# Editing an antibody Fv against a phage tail assembly chaperone

The target was the phage XkdN-like tail assembly chaperone protein (TAC) from bacteria.

Target sequence: MSKTEIIGQATPEQIQEWKGKNGGVIFKITVTDKEEKKHVCYLRKPRRKDISAASVAARVDQLKFNETLMRQCWLGGDPEIRTDDDLFLAASGQVADIVEVAEAELEKL

Starting Fv, numbered sequentially along each chain: VH: QVQLVQSGAEVKKPGASVKVSCKASGYTFTDHAMHWVRQAPGQGLEWMGYINPRRGTTKYNEKFKGKATMTSDTSASTAYMELSSLRSDDTAVYYCARGGKNSPVTDYWGQGTTVTVSS VL: DIVMTQSPSTLSASVGDRVTITCKASQSVFKFLAWYQQKPGKAPKLLISDATSLESGVPSRFSGSGSGTEFTLTISSLQPDDFATYFCQQYDLLPFTFGQGTKLEIK

Computed backbone of the complex, before any changes:
């Protein structure tokens, strides 16, 4: 009997440290591979300059937006989410959700 | 305590192949990618690729595709790298190195395996 | 491939000196940079990860700084044990790449 292993899981202490250094909010992306194992990574909330840098990268290749944003905001987790095409594509939808939250907050200032 | 113990030095003739082993202990073998790095005599370090033993997936530096084949045996906690069609410029020390759980940075290294290719 | 260029290639310094080794990336690697120490006949040893994070067991005289394209390794008070070659490595994009190395000679 196997328990579902989560690759890239941070400790509660690490998560609290990241929250303290990043304004109380961080995001966890979870993706499931074809062997049904879970992979996680953690991002800080994107800032306007992170989105701007990602937009510049996207001029050449739209997948570069998500790639650049994940690098800019990366706190920790399974690095294969960035280096494995299947894991990266599975994570991409959640990156878009994170951007939408950050953009709405900036506009309400 | 994490330890990576590599197989012994090899002397080969051009055209032969060699398989280097890297036995891991002191940690859960499938939680960490195993990287391979070469160092030619008097030269710097060159990343060759890694294998993820949990998934069996590999990533190769394009320079070594077709030259190197990386495999693992999870029941033996051992990673392998085979070099084929050896040439004299394949003479180097070959290291295995453990990737981090949350980062691809390599925190523990094997002692190195010297492969010498000469006629 | 991301080219990592170290300077200087060789550095001579005395015990007690403050030394700085630099590493420049051909494009941004963000914080994804490590520093390694290698003594003759030995495997490299990880000193610093994520540009600034000192690895456990590494003396506090070692420090790393920088982000993006320019990084430095500093030894605040050089000790005899610090005679070695130092490598930076980026691990942002595949293939991961090392700098050519900096040989630190104590005089």

All structures and effects on binding were computed from a model's assessment of the interface, and none was measured.

## Round 1: heavy-chain N102G + light-chain F30G

Heavy-chain N102G in CDR-H3 and light-chain F30G in CDR-L1 were together predicted to destabilize the complex, so the starting design remained the incumbent. Neither design could be placed reliably on the target, leaving no contacts to compare. Glycine removes a side chain and loosens the backbone, which may have been costly in either loop.

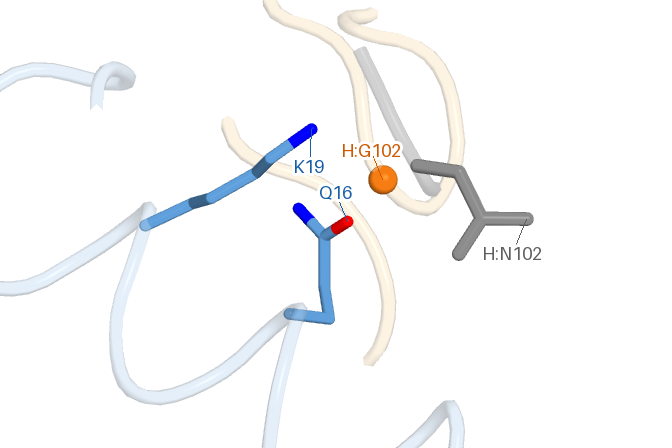
Heavy-chain N102G near target Q16 and K19, with the old binder laid onto the new pose, the old side chain in gray, the new residue in orange and target residues in blue. Throughout, dashed lines are the polar contacts of just the one model drawn; a bond that most other predictions lack is treated as absent in the text.

## Round 2: light-chain F32Y

Light-chain F32Y, which added a hydroxyl to an aromatic ring in CDR-L1, was expected to hurt and was dropped. The binding mode was uncertain with either residue, so contacts could not explain the result.

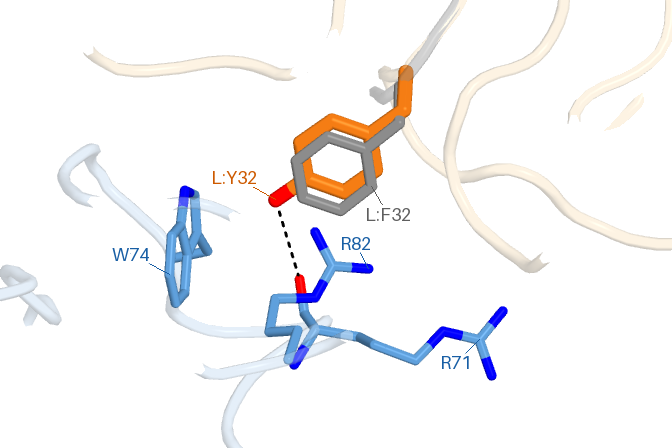
Light-chain F32Y with target R71, W74 and R82.

## Round 3: light-chain L94D

Light-chain L94D in CDR-L3 left predicted binding about the same and was not kept. Exchanging a hydrophobic side chain for an acidic one still gave the Fv no well-defined position on the target.

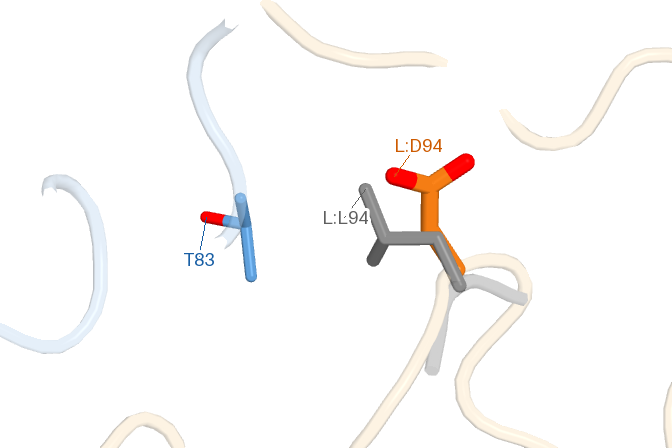
Light-chain L94D with target T83.

## Round 4: heavy-chain Y50R

Heavy-chain Y50R in CDR-H2 was predicted to destabilize the complex, and the tyrosine stayed. An aromatic ring gave way to a flexible, positively charged side chain, but neither model was certain enough to reveal a cause.

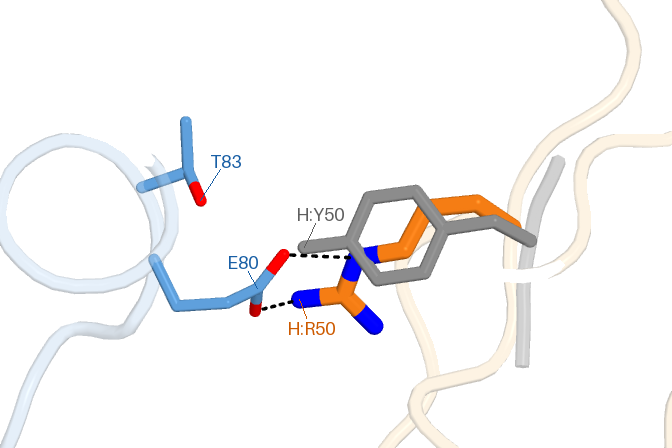
Heavy-chain Y50R with target E80 and T83.

## Round 5: heavy-chain P104L

Heavy-chain P104L in CDR-H3 was predicted to stabilize the complex greatly, and this design became the incumbent. The Fv now took up a defined position, with the leucine resting against target P79. Leucine offers a nonpolar surface suited to a proline ring. Removing the binder's own proline may also have freed CDR-H3 to adopt a better-fitting shape.

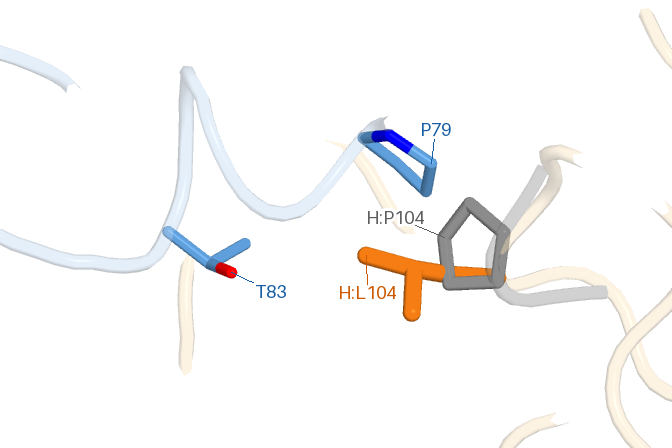
Heavy-chain P104L with target P79 and T83.

## Round 6: light-chain F32Y

On the new incumbent, light-chain F32Y was again expected to hurt and was discarded. The phenylalanine had lain against target R71, W74 and R82, whereas the tyrosine kept only W74. The added hydroxyl may have displaced the ring from the arginines. Elsewhere, heavy-chain Y50 lost its packing against target E80, and heavy-chain R54 came near the like charge of target K37.

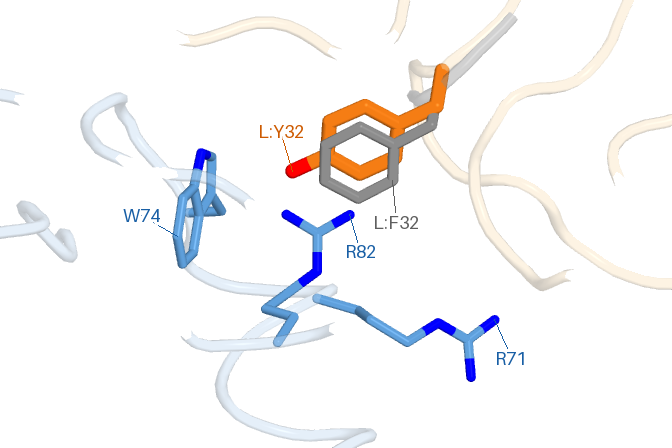
Light-chain F32Y beside target R71, W74 and R82.

## Round 7: light-chain F32A

Light-chain F32A was predicted to make little difference, and the incumbent stood. Alanine gave up the ring's contacts with target R71, W74 and R82. Heavy-chain R54 also stopped packing against target E5, and light-chain K31 lost a hydrogen bond to the backbone of target W74.

Gains on the heavy chain may have compensated: its R55 met target L87, its K59 formed a salt bridge with target D85, and its L104 reached target T83.

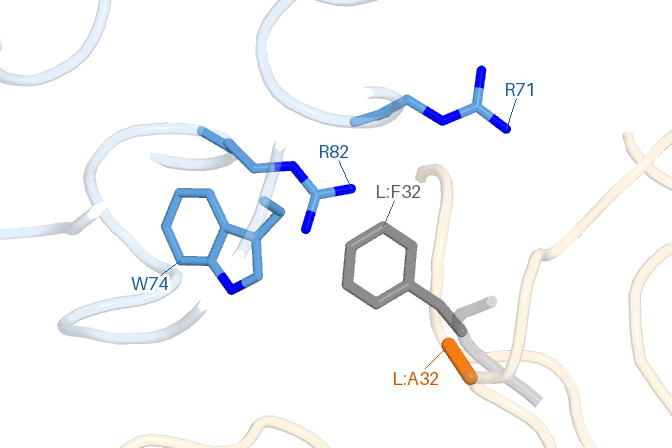
Light-chain F32A with target R71, W74 and R82.

## Round 8: light-chain F30Y + D92E

Light-chain F30Y + D92E, in CDR-L1 and CDR-L3, was expected neither to help nor to hurt and was not carried forward. The tyrosine touched target R71 and Q72, as the phenylalanine had. The longer glutamate preserved the aspartate's salt bridge to target R71 and backbone hydrogen bond to target R82, while adding packing against the former and a salt bridge to the latter. Heavy-chain L104 gained contact with target T83, but light-chain L93 lost target R71. The additional charge pairing thus came with no net predicted benefit.

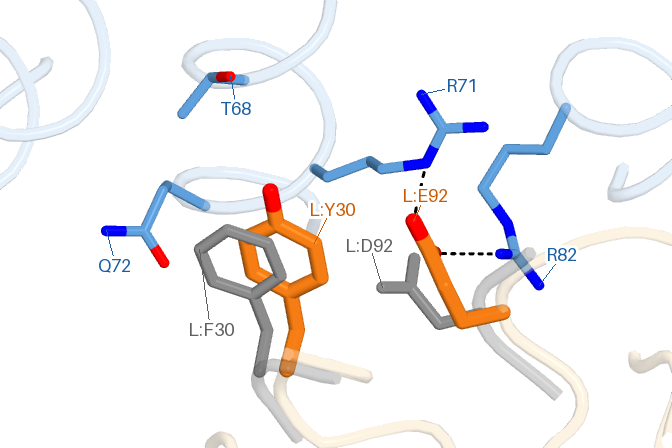
Light-chain F30Y + D92E with target T68, R71, Q72 and R82.

## Round 9: light-chain F32S

With light-chain F32S, predicted stability was essentially unchanged, so the phenylalanine was retained. Like alanine, serine made no lasting contact with the target, while heavy-chain R55 reached target L87 and heavy-chain K59 paired with target D85. Heavy-chain R55 lost its salt bridge to target E80, and heavy-chain R54 stopped packing against target E5 and I7 and approached target K37. Since that like-charge approach was tolerated here, it probably did not explain round 6 by itself.

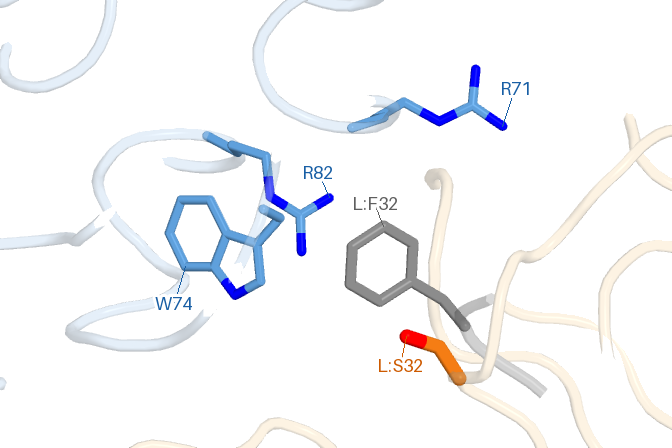
Light-chain F32S with target R71, W74 and R82.

## Round 10: heavy-chain N102L

Heavy-chain N102L in CDR-H3 was expected to help and joined the incumbent. The asparagine had touched target G8 and G77. Leucine kept these, extended to target A10 and formed a backbone-to-backbone hydrogen bond with target G77. Glycine and alanine let a nonpolar side chain approach closely, which may have seated the loop for main-chain pairing. Heavy-chain L104 also gained target T83, while heavy-chain Y50 no longer packed against target E80.

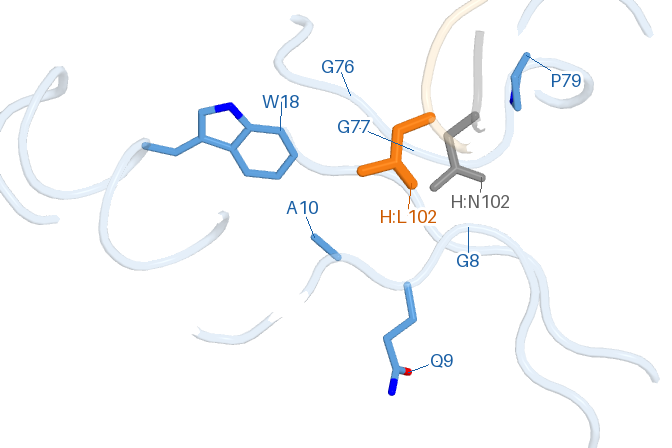
Heavy-chain N102L with target residues including G8, A10 and G77.

## Round 11: heavy-chain L102T

Heavy-chain L102T was predicted to destabilize the complex, and leucine was kept. Threonine still touched target G77 but lost the hydrogen bond to it, along with the contacts to target G8 and A10. The shorter, more polar side chain probably could not span the patch. A new backbone hydrogen bond from light-chain Y91 to target R82 apparently did not make up the loss.

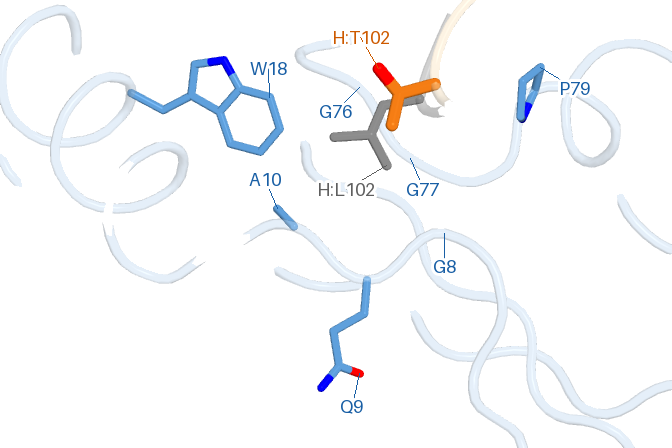
Heavy-chain L102T with target residues including G8, A10 and G77.

## Round 12: heavy-chain R55H + light-chain S53N

Heavy-chain R55H in CDR-H2 and light-chain S53N in CDR-L2 were together predicted to stabilize the complex, and both entered the incumbent. The arginine's salt bridges to target E80 and D84 gave way to a hydrogen bond from histidine to E80. Light-chain position 53 had no persistent target contact before or after. Light-chain Y91 gained a backbone hydrogen bond to target R82, and heavy-chain T57 lost its hydrogen bond to target E80.

The compact histidine may have been easier to order than a flexible arginine, but the contacts did not clearly explain the gain, and neither edit was tested alone.

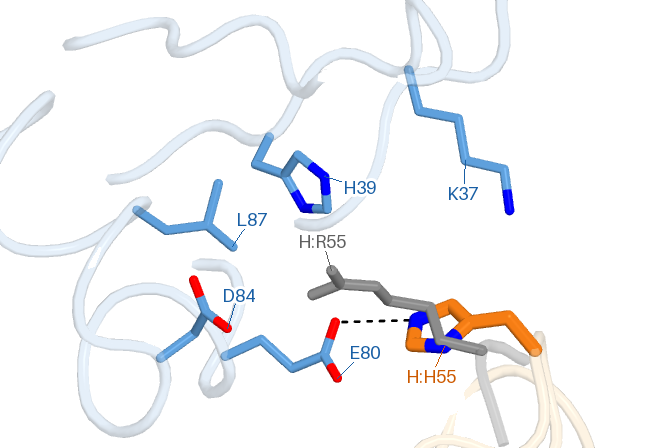
Heavy-chain R55H with target K37, H39, E80, D84 and L87.

## Round 13: heavy-chain L102F

Heavy-chain L102F was expected to hurt and was rejected. Phenylalanine covered target G8, A10 and G77, as leucine had, and also reached target Q9. However, the main-chain hydrogen bond to target G77 disappeared, and heavy-chain L104 lost contact with target R82. The bulkier ring may have propped the loop away from the surface.

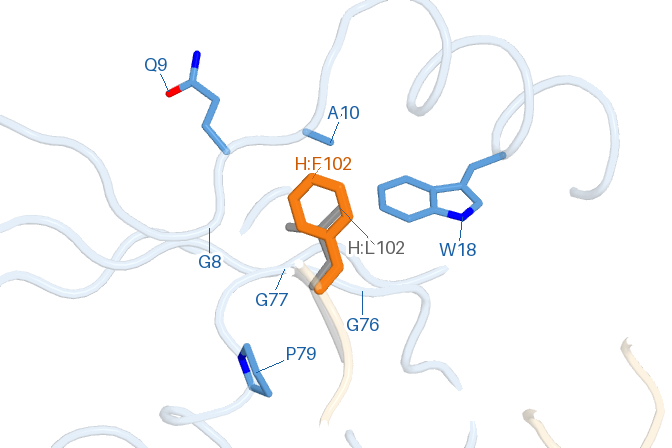
Heavy-chain L102F with target residues including G8, Q9, A10 and G77.

## Round 14: light-chain Y91R + L94V

Light-chain Y91R + L94V in CDR-L3 was predicted to destabilize the complex severely, leaving the incumbent in place. The arginine kept the tyrosine's backbone hydrogen bond to target R82, but the valine lost the leucine's contact with target T83, and the Fv shifted.

On the heavy chain, Y50 and N52 lost their hydrogen bonds to target T83 and E80, respectively, and R54 left target I7. Heavy-chain H55 now lay against target E5 and I7, and heavy-chain L102 touched target W18. A positive charge near target R82, the shorter valine, or both could have driven the shift.

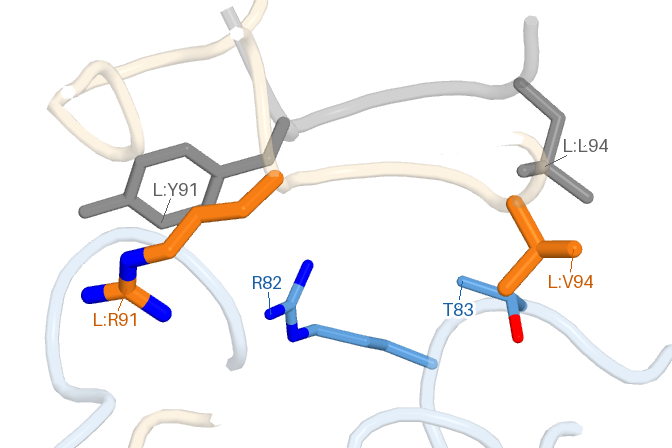
Light-chain Y91R + L94V with target R82 and T83.

## Round 15: heavy-chain L102E

Heavy-chain L102E was expected to hurt greatly and was not adopted. Glutamate touched only target W18, abandoning target G8, A10 and G77 and the main-chain hydrogen bond. Heavy-chain L104 again lost target R82. A carboxylate is costly to strip of water, and the patch that leucine had covered probably offered it no compensating partner.

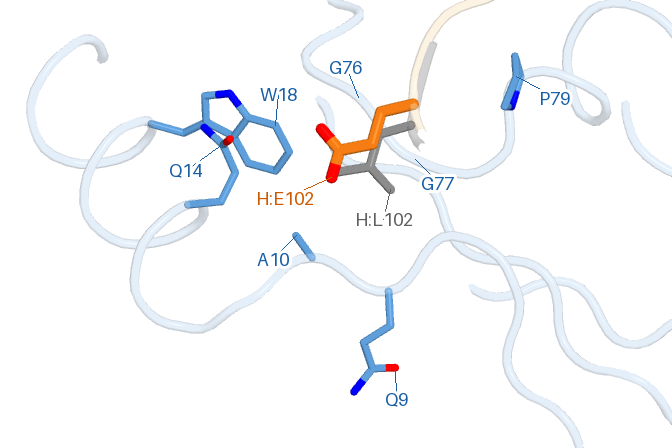
Heavy-chain L102E with target residues including A10, W18 and G77.

## The resulting design and the target's preferences

The best design was the incumbent from round 12, carrying heavy-chain R55H + N102L + P104L and light-chain S53N. It was predicted to form a far more stable complex than the starting Fv, with a confidently modelled interface.

Final Fv: VH: QVQLVQSGAEVKKPGASVKVSCKASGYTFTDHAMHWVRQAPGQGLEWMGYINPRHGTTKYNEKFKGKATMTSDTSASTAYMELSSLRSDDTAVYYCARGGKLSLVTDYWGQGTTVTVSS VL: DIVMTQSPSTLSASVGDRVTITCKASQSVFKFLAWYQQKPGKAPKLLISDATNLESGVPSRFSGSGSGTEFTLTISSLQPDDFATYFCQQYDLLPFTFGQGTKLEIK

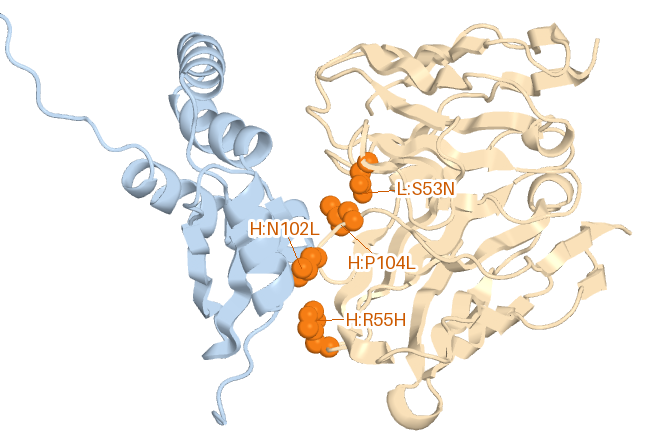
The whole final complex, with the target in pale blue, the binder in pale orange and side chains that differ from the start as orange spheres.

Above all, the predictions favored leucines in CDR-H3: heavy-chain L104 against target P79, R82 and T83, and heavy-chain L102 across target G8, A10 and G77, with its backbone bonded to G77.

In CDR-H2, the favored design used polar side chains. Heavy-chain N52 and H55 hydrogen-bonded to target E80, heavy-chain Y50 and K59 hydrogen-bonded to target T83, and heavy-chain R54 paired with target E5. Light-chain F30, F32, L93 and L94 supplied nonpolar surface around target R71, W74, R82 and T83, while acidic light-chain D92 paired with those arginines. Not every contact appeared essential, since light-chain F32 could shrink to alanine or serine at little predicted cost.

The predictions disfavored proline at heavy-chain 104 and the smaller polar, aromatic and especially acidic residues tried at heavy-chain 102. They also argued against tyrosine at light-chain 32, the light-chain Y91R + L94V combination and, on the uncertain starting model, arginine at heavy-chain 50 and the paired glycine edits.